Scientist: How can a small helical protein grip a surface where greasy side chains lie among charges and exposed backbone? The target is ribosomal protein uL23 from Candidatus Roizmanbacteria.

Target sequence: MTNIILKSPVVTEKATALAQKNVYAFIVSLLATKDQIRNAVESYYGVKVGSIRITIRKGKVQRVGKRMVPKLVANKKIAYITVTKGSISLFPKA

Starting minibinder: DEEMIRELERLYKKVAKKASKRIVQITEYQIELFKKIAKEKKPDEVYTRFLFLFNMMEEILEENQ

Backbone model:
Amino acid sequence: MTNIILKSPVVTEKATALAQKNVYAFIVSLLATKDQIRNAVESYYGVKVGSIRITIRKGKVQRVGKRMVPKLVANKKIAYITVTKGSISLFPKA
Amino acid sequence: DEEMIRELERLYKKVAKKASKRIVQITEYQIELFKKIAKEKKPDEVYTRFLFLFNMMEEILEENQ
């Protein structure tokens, strides 16, 4: 059982707020469809997914560190997943 | 597996130096959850969970450079 669709959770202050509303953000494969994302989330977490919103975070060359070394940041596909039954335990309870 | 846990802890040390306190706490929580899953789940599922957490920490490090 592979998880090539879900690459990582998004862990930011905004993401923790969304999780309180049963909306979970994941970095997914650029090639992933909504159906593939739904199946992966439902399979791995045992939940029912309602809606899925997709956003592409554009890559760019950005400066890294004090030496301003250029680093190419690749494009990333972000899926915002609304869970209708169950919950995903990504973050500790407040 | 012990090698997976060592690699996660290596990355955790980097996250703890760079990320906010809340992000560090979330990372610790996820590592502890992985350790529980590693004892109870099939090897290929454990490896998938390891990659997921590894990638999460790499993303955090990328955002905090």
């Amino acid at each position: 059982m592979t998880n090539i669709i879900l690459k990582s959770p998004v862990v930011t202050e905004k993401a923790t707020a969304l999780a309180q509303k049963n909306v979970y953000a994941f970095i997914v494969s650029l090639l992933a469809t909504k159906d593939q994302i739904r199946n992966a989330v439902e399979s791995y977490y045992g939940v029912k997914v309602g809606s899925i919103r997709i956003t592409i975070r554009k890559g760019k060359v950005q400066r890294v560190g004090k030496r301003m070394v250029p680093k190419l940041v690749a494009n990333k596909k972000i899926a915002y997943i609304t869970v209708t039954k169950g919950s995903i335990s990504l973050f500790p309870k407040a | 597996d012990e090698e997976m846990i060592r690699e996660l802890e290596r990355l955790y040390k980097k996250v703890a130096k760079k990320a906010s306190k809340r992000i560090v706490q979330i990372t610790e929580y996820q590592i502890e959850l992985f350790k529980k899953i590693a004892k109870e789940k099939k090897p290929d599922e454990v490896y998938t969970r390891f990659l997921f957490l590894f990638n999460m920490m790499e993303e955090i490090l990328e955002e905090n450079q």

Colleague: It has to cover the greasy parts while leaving polar groups with partners. Every structure and outcome here is a computed estimate, not a measurement.

Scientist: The first round edits the binder with Gln30His, Glu59Val and Glu63Ala. Gln30 hydrogen-bonds to target Leu90's backbone. Glu59 lies against target Ile27 and pairs with Arg57 and Lys76, while Glu63 also pairs with Arg57. Is this an upgrade?

Colleague: No, a predicted sideways move. His30 keeps the bond and adds packing, while Val59 and Ala63 only graze the target. Gains may offset the lost salt bridges.

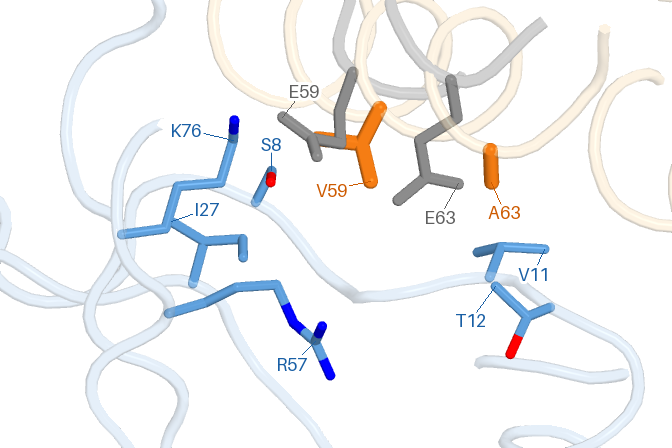
Glu59Val and Glu63Ala near target Ile27, Arg57 and Lys76, with old side chains gray, new ones orange and target residues blue. The close-ups each come from a single predicted structure, whose polar contacts are dashed; the text counts only contacts that most of the models share.

Scientist: Do Ser20Gly, Asp44Glu and Glu63Ala weaken binding? Ser20 brushes target Glu13, Asp44 has no partner, and Glu63 has its bridge.

Colleague: Not weaker, just equivalent in the prediction. None of the replacements holds a contact, so that bridge looks dispensable.

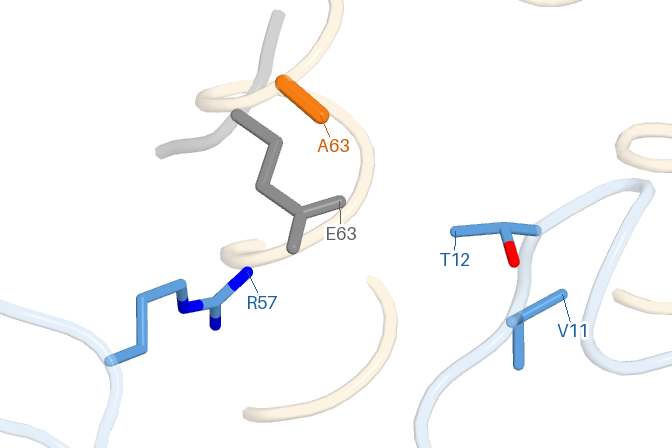
Glu63Ala near target Thr12 and Arg57.

Scientist: Take Gln25Arg, at a position making no contact, with Gln30His at target Leu90. Stronger or weaker?

Colleague: Predicted stronger, so this becomes the working design. His30 again both bonds to and packs against Leu90, and binder Tyr29 gains a bond to target Ser89's backbone. Arg25 has no steady partner yet, and either edit could be responsible.

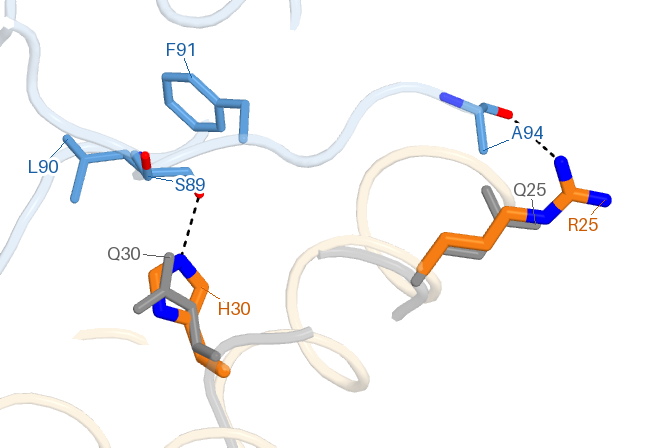
Gln30His and Gln25Arg near target Ser89, Leu90 and Phe91.

Scientist: Categorise Asp44Glu, Phe52Met and Glu59Phe, all in helix 3. Asp44 is free, Phe52 covers target Leu6 through Pro9 and Phe26, and Glu59 has its two bridges.

Colleague: Affinity-enhancing, as modelled, and all are kept. Glu44 stays free, Met52 meets target Tyr44, and Phe59 lies against target Val10, Ile27, Arg57 and Lys76. Their hydrocarbon portions plausibly suit a ring.

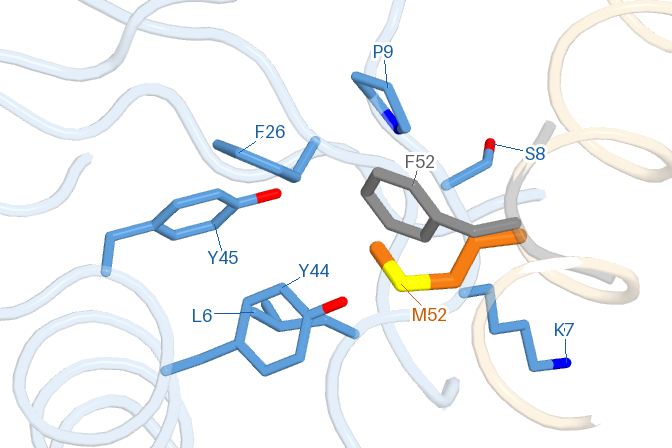
Phe52Met near target Leu6 through Pro9, Phe26 and Tyr44.

Scientist: Are Ser20Tyr, Glu58Leu and Glu63Asp an upgrade? Ser20 now hydrogen-bonds to target Glu13, Glu58 skims target Lys71, and Glu63 pairs with Arg57.

Colleague: No, a large predicted downgrade. The binder has no reliable placement, so there are no contacts to explain it.

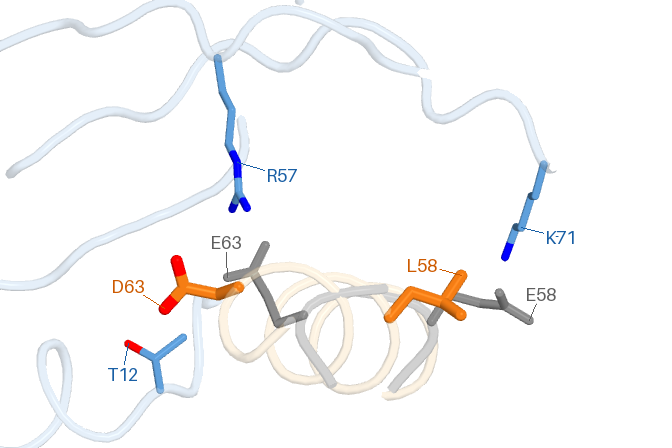
Glu63Asp and Glu58Leu laid onto the earlier pose, near target Arg57 and Lys71.

Scientist: Do Arg22Tyr, Phe59Leu and Gln65Leu weaken it? Arg22 pairs with target Glu13 and bonds to Thr16, Phe59 covers its patch, and Gln65 rests on target Gln62.

Colleague: Yes, it is predicted much weaker. Tyr22 keeps the Thr16 bond but cannot form a salt bridge, Leu59 misses Arg57, and Leu65 lets go. Binder Ser20 also loses Glu13. Any of these losses could matter.

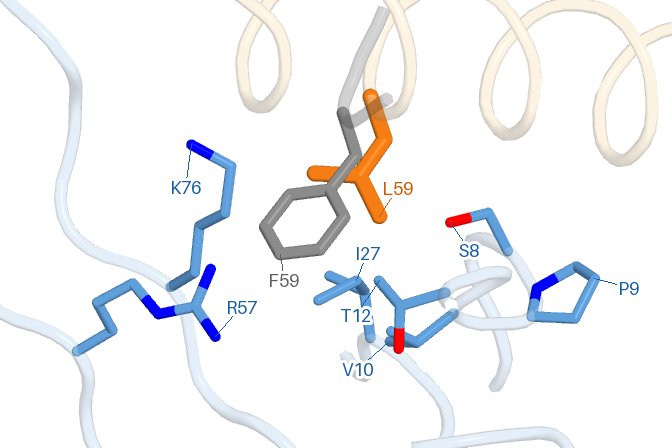
Phe59Leu near target Val10, Ile27, Arg57 and Lys76.

Scientist: Next come Lys18Arg, Ile26Thr and Thr48Phe. Lys18 is free, Ile26 sits on target Val11 and Phe91, and Thr48 grazes target Thr2. Stronger or weaker?

Colleague: Stronger by prediction, and all carry forward. Arg18 stays free, Thr26 adds target Pro92, and Phe48 reaches target Asn3 and Tyr44. The wider coverage may outweigh binder Arg22 losing its Thr16 bond.

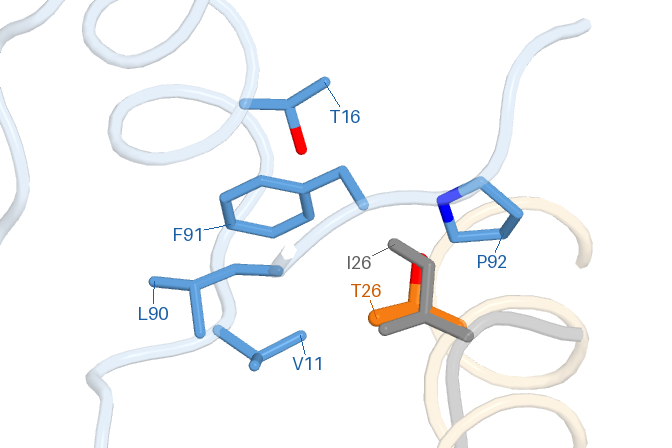
Ile26Thr near target Val11, Phe91 and Pro92.

Scientist: Categorise Thr27Val, Ile37Ala and Leu53Val, none of which starts in contact.

Colleague: Affinity-reducing, in the model. They still touch nothing, but binder Met52 shifts from target Tyr44 to Ser8 and Pro9, and binder Asn55 loses its bond to target Lys7's backbone. Altered packing between the helices may be the cause.

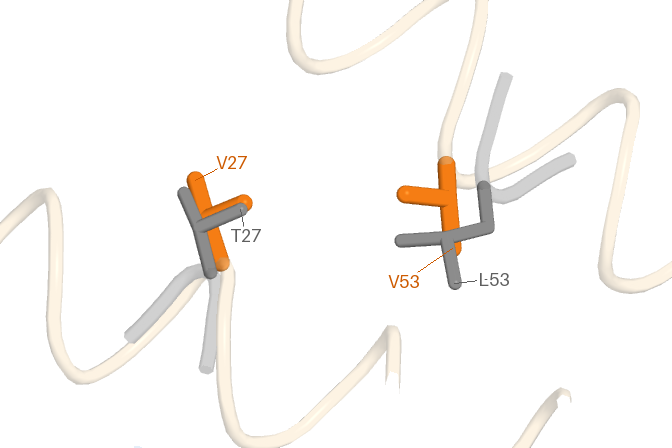
Thr27Val and Leu53Val, with no target residue close enough to draw.

Scientist: Are Tyr29Phe and Lys42Pro an upgrade? Tyr29 bonds to target Ser89's backbone and leans on Pro92, while Lys42 is a free loop residue.

Colleague: No, a computed sideways move. Pro42 is free, and Phe29 keeps Pro92 without the bond, suggesting the hydroxyl is optional.

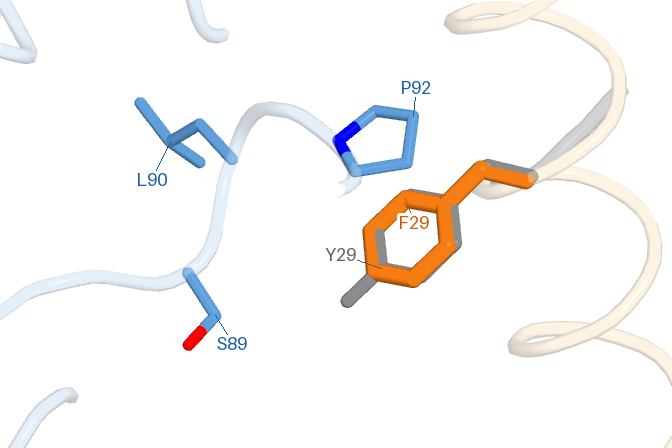
Tyr29Phe near target Ser89, Leu90 and Pro92.

Scientist: Do Arg25Met, Glu44Lys and Glu63Ile weaken it? Arg25 now lies on target Pro92 and bonds to Lys93's backbone. Glu44 brushes target Met1, and Glu63 pairs with Arg57.

Colleague: Yes, far weaker, by prediction. Met25 hardly reaches Pro92, Lys44 is free, and Ile63 meets target Thr12. Binder Glu58, Glu62 and Gln65 lose contacts too. Since position 63 tolerated alanine, I suspect the lost Arg25 bond more than the lost bridge.

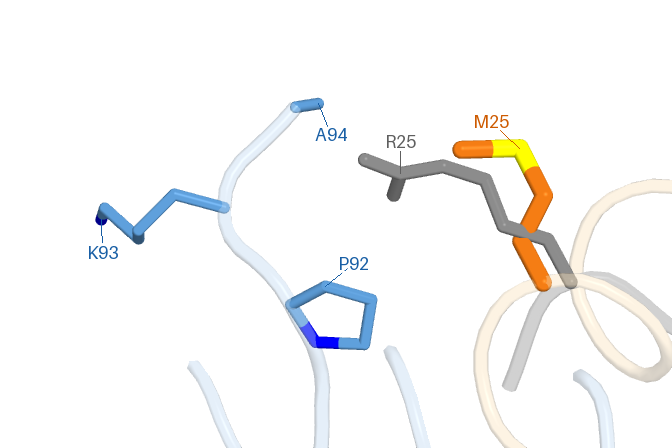
Arg25Met near target Pro92 and Lys93.

Scientist: What about Ile23Phe and Met52Tyr? Ile23 covers target Val11 and Thr12, and Met52 touches target Tyr44. Stronger or weaker?

Colleague: Much weaker, as computed. Phe23 adds target Glu13, while Tyr52 spreads over target Leu6 through Pro9 and bonds to Tyr45. But binder Ser20 loses Glu13, Thr26 loses Val11, and Glu58 loses Lys71. The added bulk may displace its neighbours.

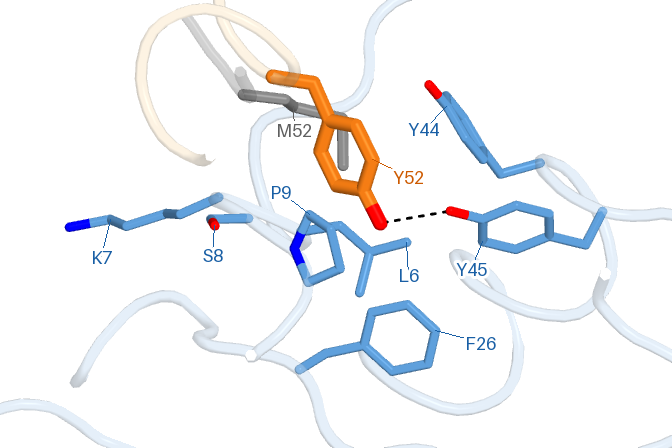
Met52Tyr near target Leu6 through Pro9, Tyr44 and Tyr45.

Scientist: Categorise Tyr29Phe with Ile37Ala. Tyr29 still holds target Ser89 and Pro92, and Ile37 is free.

Colleague: Predicted affinity-enhancing, and both stay. Phe29 packs against target Leu90 as well as Pro92, and binder Glu45 bonds to target Tyr44 as Met52 leaves it. Ala37 touches nothing. Each edit appeared earlier without a gain, so context seems to matter.

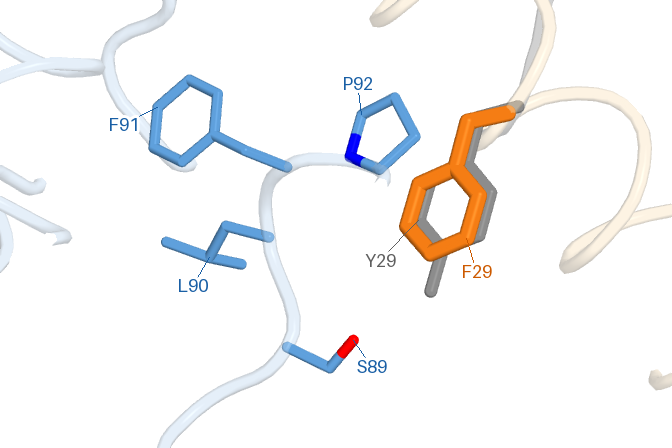
Tyr29Phe near target Leu90, Phe91 and Pro92.

Scientist: Are Leu51Val and Met56Leu an upgrade? Leu51 skims target Lys7, and Met56 covers target Pro9 and Val11.

Colleague: No, a steep predicted downgrade. Both keep the same partners, so contacts don't explain it. Branched leucine may fit less well than flexible methionine, or valine may unsettle the helix.

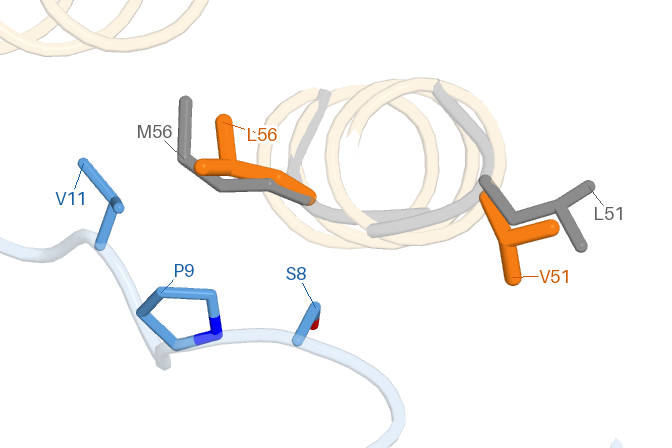
Met56Leu and Leu51Val near target Ser8, Pro9 and Val11.

Scientist: Do Lys17Arg and Lys36Glu, both off the interface, weaken it?

Colleague: Not weaker, just equivalent as modelled. Neither gains a contact, which may be why even a charge reversal is tolerated.

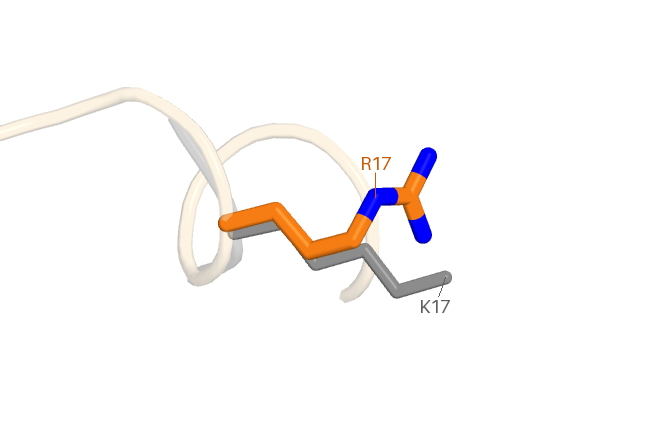
Lys17Arg, with no target residue close enough to draw.

Scientist: Asp1Ser and Phe54Arg also change residues without target contacts. Stronger or weaker?

Colleague: Predicted stronger, giving a new working design. Neither touches the target, and binder Glu58 loses its bridge to target Lys71, so the contacts offer no explanation.

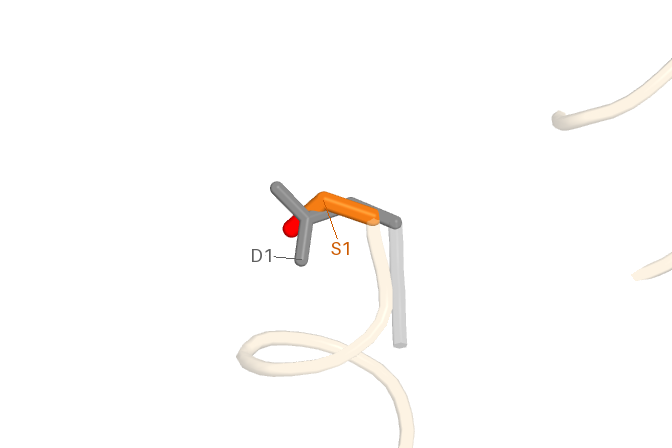
Asp1Ser, with no target residue close enough to draw.

Scientist: Categorise Phe29Leu and Asn55Pro. Phe29 lies on target Leu90 and Pro92, and Asn55 bonds to target Lys7's backbone.

Colleague: Strongly affinity-reducing, in the prediction. Leu29 trades Leu90 for Phe91, and Pro55 touches target Ser8 but cannot donate a hydrogen bond. Proline also disrupts helices, making it the likelier culprit.

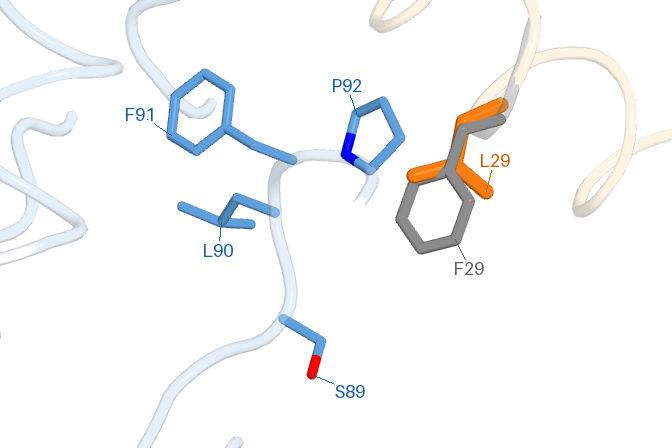
Phe29Leu near target Leu90, Phe91 and Pro92.

Scientist: Are Ile23Leu and Glu63Val an upgrade? Ile23 covers target Val11 and Thr12, and Glu63 pairs with Arg57.

Colleague: No, a predicted sideways move. Leu23 keeps both partners. Val63 only grazes Arg57, but binder Glu62 takes over that bridge, perhaps compensating.

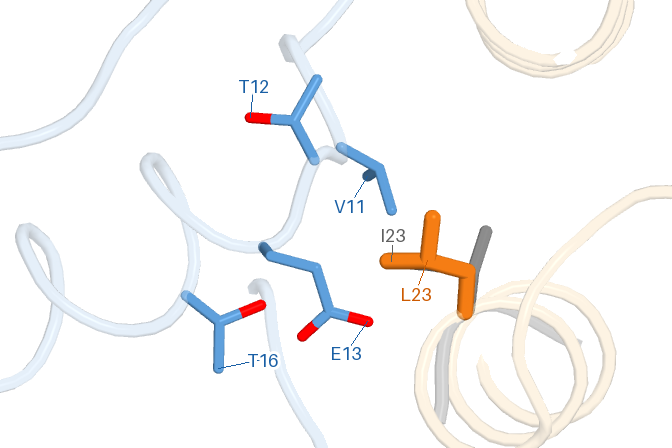
Ile23Leu near target Val11 and Thr12.

Scientist: Which design comes out best?

Colleague: The working design that gained Asp1Ser and Phe54Arg. It has a confidently modelled interface and is predicted to bind far better than the start.

Final sequence: SEEMIRELERLYKKVAKRASKRIVRTTEFHIELFKKAAKEKKPEEVYFRFLMLRNMMEFILEENQ

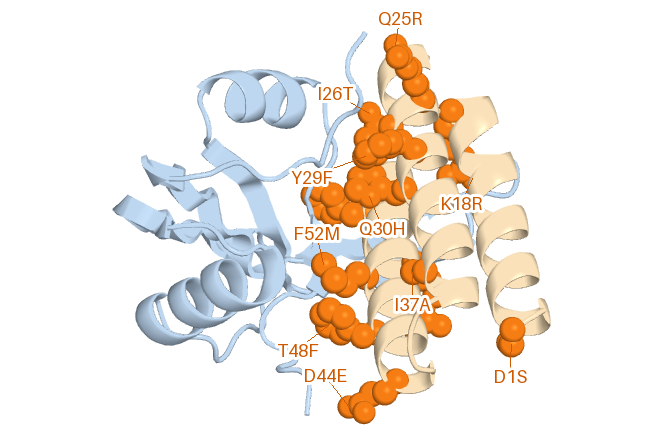
The whole final complex, with target pale blue, binder pale orange and side chains changed from the start as orange spheres.

Scientist: So what does this target want?

Colleague: The predictions favor a nonpolar centre, with binder Ile23, Met56 and Ile60 around target Val11, joined by Thr26. Rings suit the flanks: Phe59 on target Val10 and Ile27, Phe48 on target Tyr44, and Phe29 and His30 on the target's Leu90 to Pro92 loop. They favor hydrogen-bond donors at binder positions 25, 30 and 55 for exposed target backbone, and Ser20 and Arg22 facing target Glu13. The salt bridge from binder Glu63 seems optional.

They argue against proline within helix 3, enlarging positions 23 and 52 together, and pairing Val51 with Leu56. Since the edits came in groups, these preferences are inferences, and extra contacts alone do not ensure better predicted binding.